Antibody variants against RsxB

The target is the bacterial electron transport complex subunit RsxB: MSRKNKGKNKVTVYPDWCKGCGICVEFCPGKVLGLSLEGKAVVEREEDCIRCGFCELHCPDFAIVVSDKEPMENGLSEKDAETAPPKKKAGKGA

The starting antibody Fv, with its heavy and light chains each numbered sequentially: VH: QVQLVQSGAEVKKPGASVKVSCKAFGYTFTSRAIHWVRQAPGQGLEWVGWILLYNGITNYAQKFQGRVTMTRDTSISTAYMELSRLRSDDTAVYYCARRGGYNAALAIWGQGTMVTVSS VL: DIQMTQSPSSVSASVGDRVTIACRASESVNVILNWYQQRPGKAPQLLIYAADILESGVPSRFSGSGSGTDFTLTINSLQPEDFATYYCQQFMTLSWTFGGGTKLEIK

All structures and binding effects here are computed, with a model scoring each interface, and none is measured.

What does heavy W50M do in CDR-H2?

Result: The variant is inferior by the score, so the starting design remains the baseline. The tryptophan lies against I23 and F27 on a target helix, and a thin, flexible methionine probably cannot replace its broad ring. The variant has no reliable modelled pose, so its contacts are unknown.

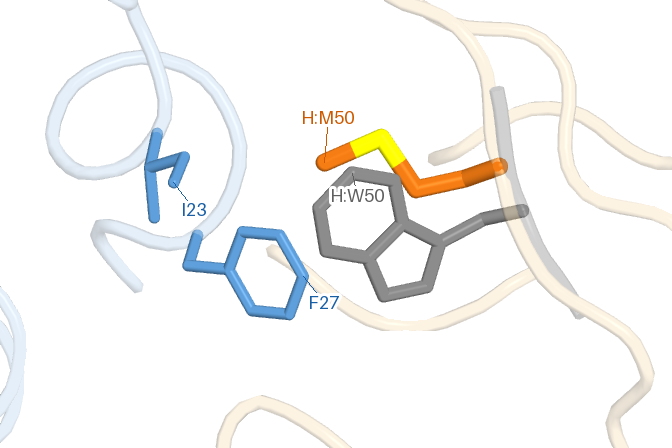
Heavy W50M near target I23 and F27, with the old side chain gray, the new one orange and target residues blue. These views use one predicted model apiece and draw its polar contacts as dashes; the text follows the consensus of the predictions, so the two can differ.

How does light N30W fare in CDR-L1?

Result: It comes out behind in the prediction and is dropped. The asparagine rests against target C52 and hydrogen-bonds to its backbone. The model cannot place the variant with confidence, but a small polar group plausibly suits this target loop better than a bulky ring.

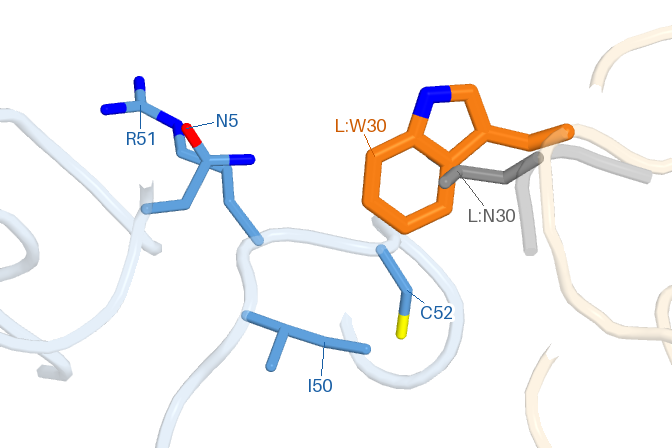
Light N30W with target N5, I50, R51 and C52.

What about light L94I, in CDR-L3?

Result: It is inferior by the score, and leucine stays. The leucine contacts F54 and H58 on a second target helix. Isoleucine is the same size but branches closer to the backbone, so shape may matter here, although there is no dependable pose to confirm it.

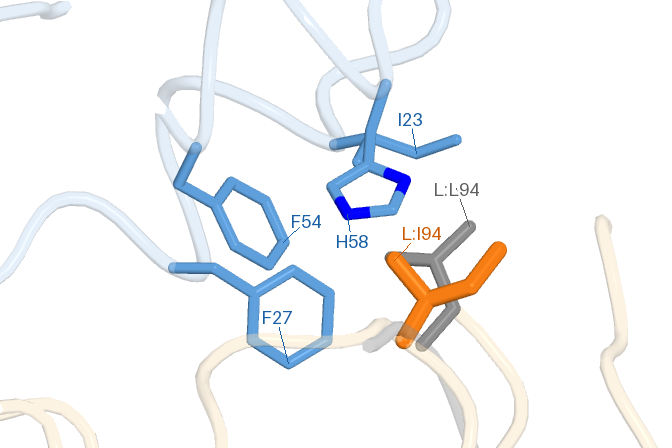
Light L94I with target I23, F27, F54 and H58.

And light L94H, at the same position?

Result: It is about level with the baseline, which stands. Histidine keeps the contact with target H58 and hydrogen-bonds to it, but gives up target F54. Elsewhere, light D52 loses its salt bridge to target R3. The gain and the losses may roughly cancel.

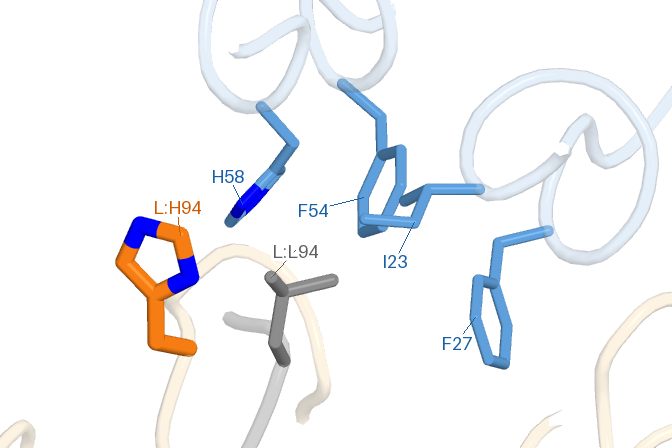
Light L94H with target I23, F27, F54 and H58.

What happens with heavy N55L, in CDR-H2?

Result: The prediction hardly moves, and the mutation is not kept. Asparagine hydrogen-bonds to the backbone of target C21, whereas leucine only grazes target K19, G20 and C21. That bond appears to be dispensable.

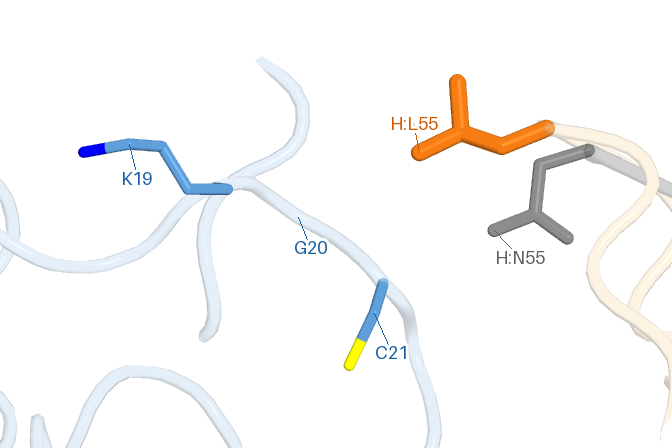
Heavy N55L with target K19, G20 and C21.

How does heavy R32H, in CDR-H1, compare?

Result: It comes out ahead in the prediction and becomes the baseline. Arginine holds a positive charge near target K31, which is also positive. Histidine is shorter, mostly neutral and only brushes target E26, so the gain likely comes from relieving repulsion.

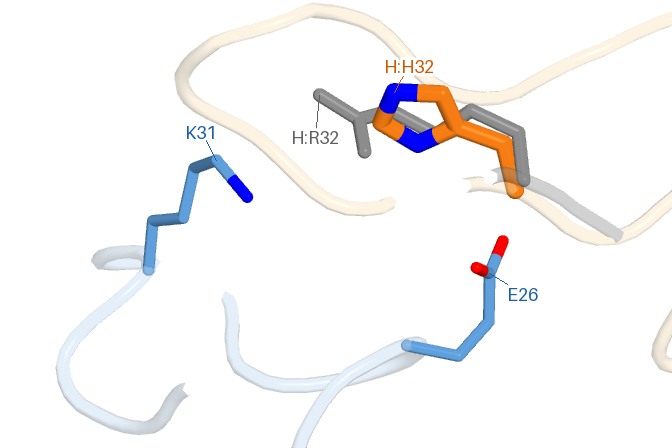
Heavy R32H with target E26 and K31.

What does light L54F do in CDR-L2?

Result: It roughly ties with the baseline and is set aside. Neither leucine nor phenylalanine has a lasting contact with the target here, so the larger ring seems to have nothing to engage. Light N30 loses its hydrogen bond to the target C52 backbone, at no evident cost.

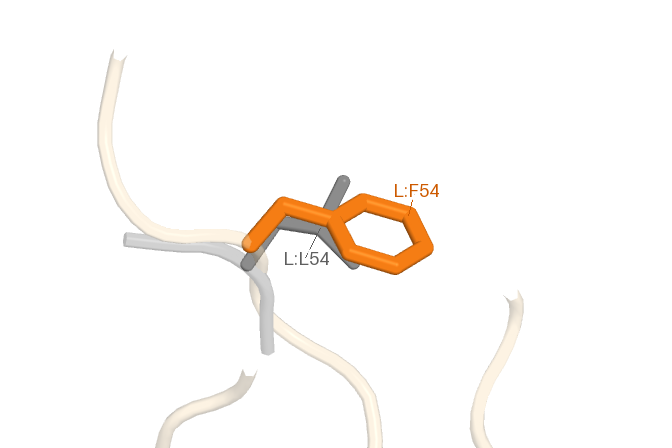
Light L54F, with no target residue close enough to be drawn.

What about its neighbour, light I53D?

Result: This variant is superior by the score and is carried forward. Isoleucine leans on target R3, while aspartate forms a salt bridge with target K4. Light A50 also gains a backbone hydrogen bond to that lysine, though light F91 loses contact with target F27. The target's N-terminal stretch is rich in positive charge, which probably makes an acid a better partner than a hydrocarbon.

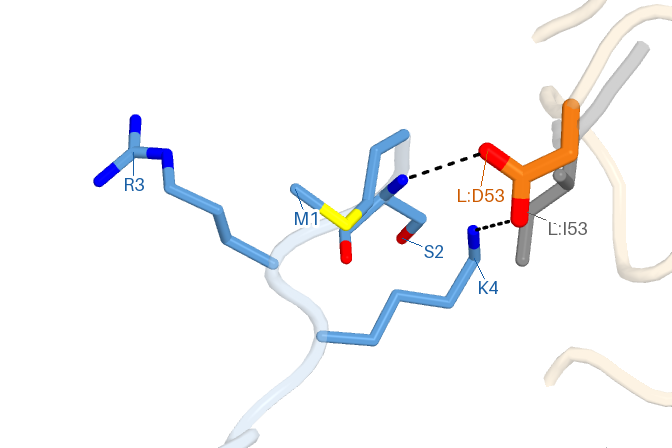
Light I53D with target M1, S2, R3 and K4.

How does heavy G101D fare in CDR-H3?

Result: It is about even by the score, so glycine stays. Glycine has only a faint contact with target K31, and the aspartate variant makes a backbone hydrogen bond to it. No salt bridge appears, which may be why the added charge brings no benefit.

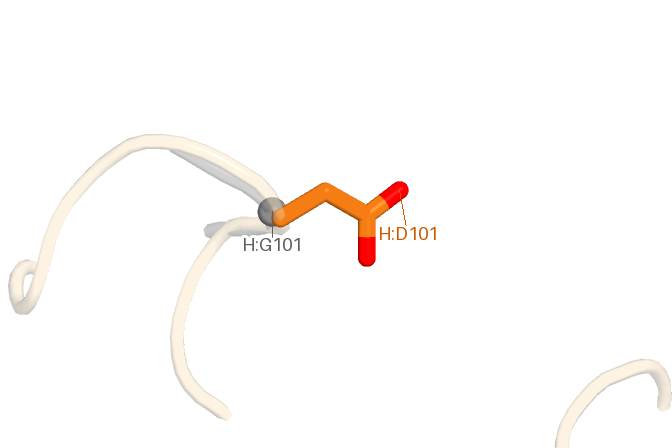
Heavy G101D, with no target residue near enough to be shown.

What is the effect of heavy A33K, in CDR-H1?

Result: It comes out far behind in the prediction and is discarded. Alanine sits against target E26 and hydrogen-bonds to it through its own backbone. Lysine keeps these contacts, adds a bond to the target E26 backbone and reaches target F27, while light N30 stops resting on target C52. The contacts alone do not explain so large a drop. One possibility is the cost of crowding a long, charged side chain into a space suited to a methyl group.

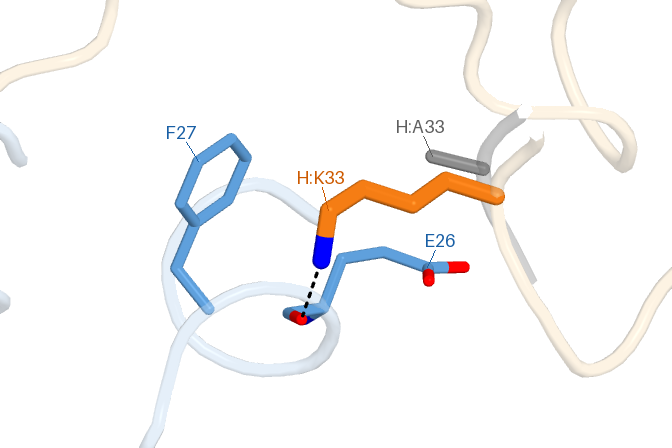
Heavy A33K with target E26 and F27.

What does light I32L change in CDR-L1?

Result: The variant is superior by the score and becomes the baseline. Just before the mutation, isoleucine contacts only target C52, whereas leucine reaches target P29, C52 and F54. Light M92 loses its contact with target G53. Moving the branch one carbon outward seems to fit the side chain better to this nonpolar patch.

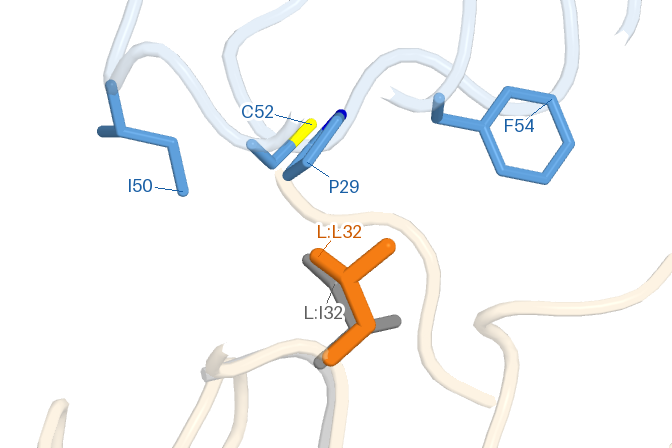
Light I32L with target P29, I50, C52 and F54.

How does heavy G101D behave on this baseline?

Result: Again the prediction is essentially unchanged, and glycine is retained. This time aspartate, like glycine, merely skims target K31. Heavy R99 loses a hydrogen bond to the target C28 backbone, and heavy Y102 loses contact with target R45. The acid still seems to find no firm charge partner.

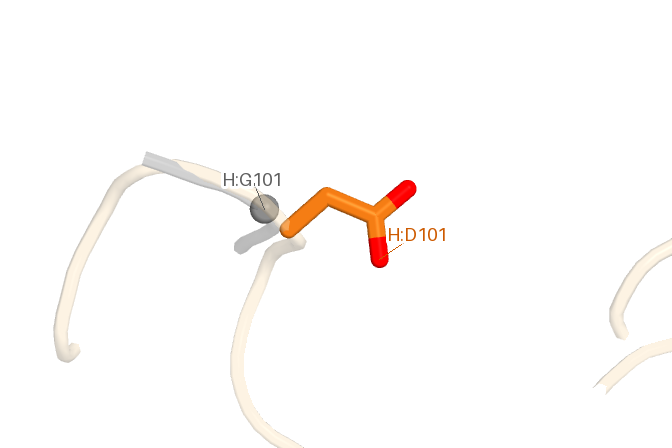
Heavy G101D, with no target residue within drawing range.

What about heavy Y102F, next along CDR-H3?

Result: It is on a par with the baseline and is not adopted. Tyrosine lies against target K31 and R45, while phenylalanine has only glancing contact with these and target P29. Heavy Y54 gains a contact with target G22. On balance, the hydroxyl appears to matter little.

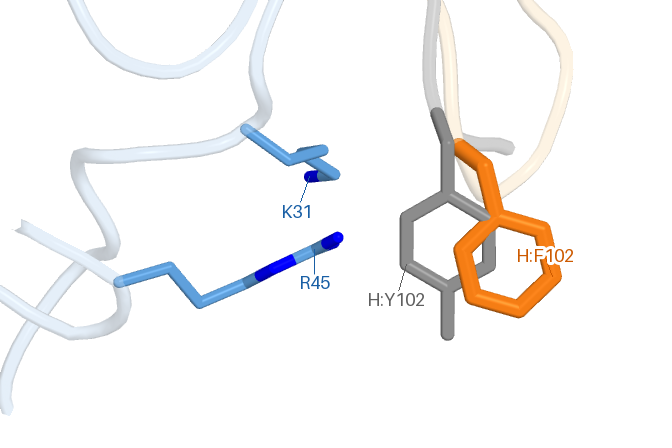
Heavy Y102F with target K31 and R45.

What happens with light L94S, in CDR-L3?

Result: It is far inferior by the score, so leucine remains. Where leucine covers target F54 and H58, serine scarcely reaches the phenylalanine. Heavy L52 gains contact with target G22 and heavy R99 bonds to the target V25 backbone, without making up the difference. A small polar side chain probably leaves the target's aromatic rings poorly covered.

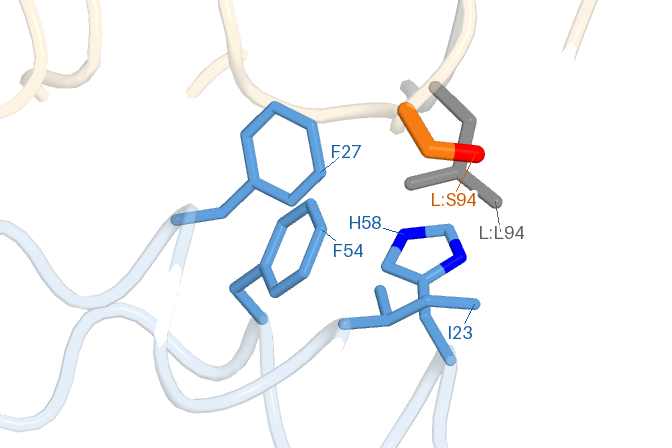
Light L94S with target I23, F27, F54 and H58.

How does light L94H compare on the current baseline?

Result: This time it comes out behind in the prediction and is rejected. Histidine contacts target F54 and H58, as leucine does, and adds target F27, while light T93 gains contact with target H58. These additions do not explain the loss. The hydrogen bond seen in the earlier histidine variant is absent, so the polar ring may now be buried without compensation.

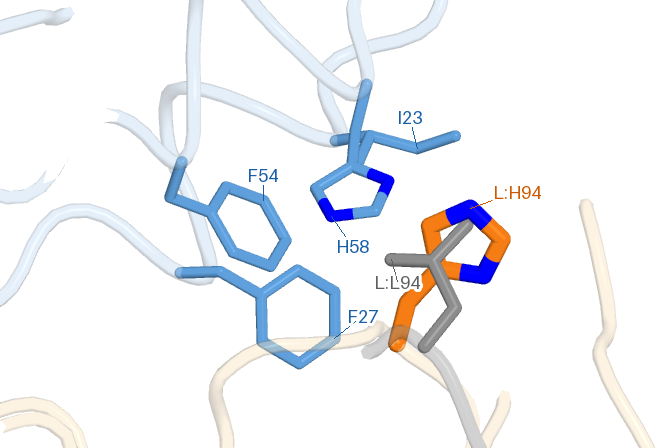
Light L94H beside target I23, F27, F54 and H58.

What does heavy R99S do in CDR-H3?

Result: The variant scores about the same, and arginine stays. Arginine hydrogen-bonds to the backbone of target E26 and C28 and lies along target E26 and K31. Serine keeps only a faint touch on target E26, and heavy Y102 loses contact with target R45. The tie is hard to read from these losses, though arginine's bonds may be offset by its charge sitting near target K31.

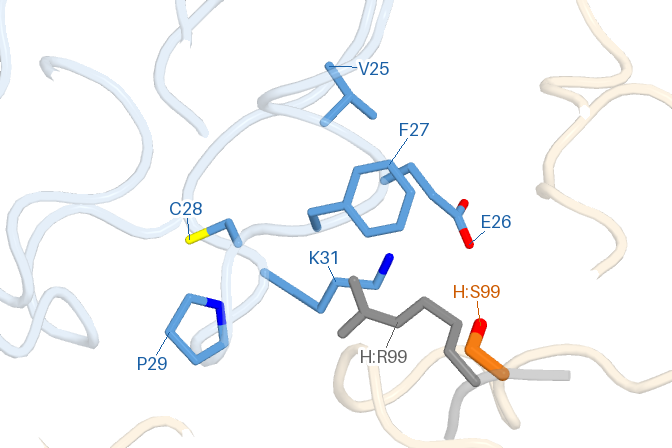
Heavy R99S with target V25, E26, F27, C28, P29 and K31.

How does light F91G fare in CDR-L3?

Result: It comes out ahead in the prediction and is kept. Phenylalanine rests on target P29, whereas glycine only grazes target F54, and neighbouring light M92 regains its contact with target G53. The contacts do not clearly account for the gain. Removing the ring may ease crowding or let the loop settle differently.

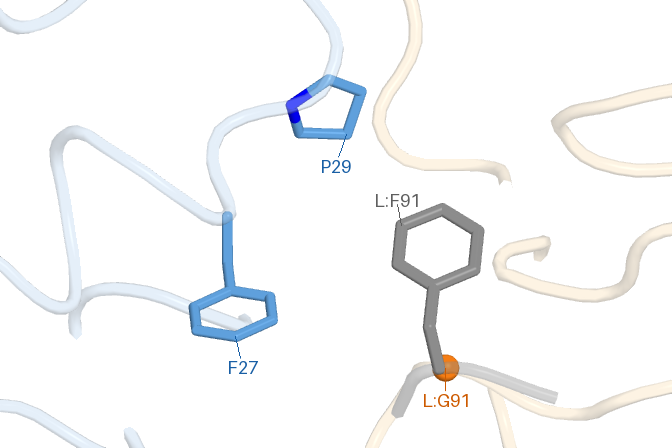
Light F91G with target F27 and P29.

The best design overall carries heavy R32H and light I32L/I53D/F91G, and is far superior to the start by the score: VH: QVQLVQSGAEVKKPGASVKVSCKAFGYTFTSHAIHWVRQAPGQGLEWVGWILLYNGITNYAQKFQGRVTMTRDTSISTAYMELSRLRSDDTAVYYCARRGGYNAALAIWGQGTMVTVSS VL: DIQMTQSPSSVSASVGDRVTIACRASESVNVLLNWYQQRPGKAPQLLIYAADDLESGVPSRFSGSGSGTDFTLTINSLQPEDFATYYCQQGMTLSWTFGGGTKLEIK

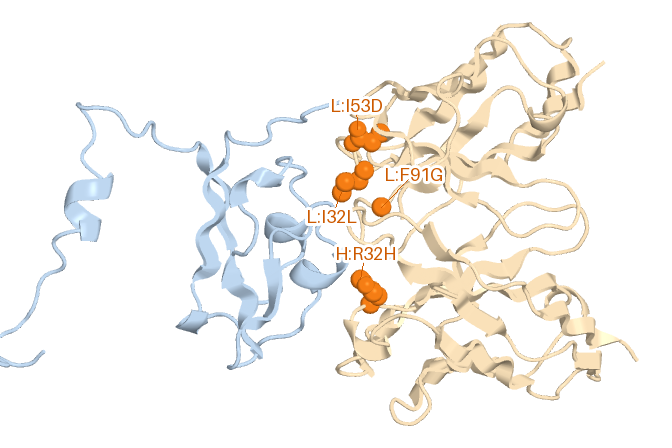
The final complex, with the target pale blue, the binder pale orange and side chains that differ from the start as orange spheres.

Against RsxB, the predictions favor well-fitted nonpolar cover for two helices and the loops beside them. Heavy W50 and L52 meet target I23, while heavy H35, W50 and A104 and light W96 surround target F27. Heavy position 50 does better with its broad aromatic ring than with methionine. Leucine is preferred at light 94, against target F54 and H58, and at light 32, against target C52 and F54. Isoleucine is inferior at both.

Among polar contacts, the predictions favor an acid at light 53, joining light D52 at target K4, and a mostly neutral residue at heavy 32, where arginine faces target K31. Asparagine suits light 30, beside the target C52 backbone. Small residues are favored at heavy 33, against target E26, and at light 91.

The changes to avoid, by these predictions, are above all lysine at heavy 33 and serine at light 94, along with a bulky ring at light 30. The mutations tried at heavy 55, 99, 101 and 102 and at light 54 make little difference, even when hydrogen bonds come or go. Fit and charge placement appear to be better guides to predicted binding than added contacts alone.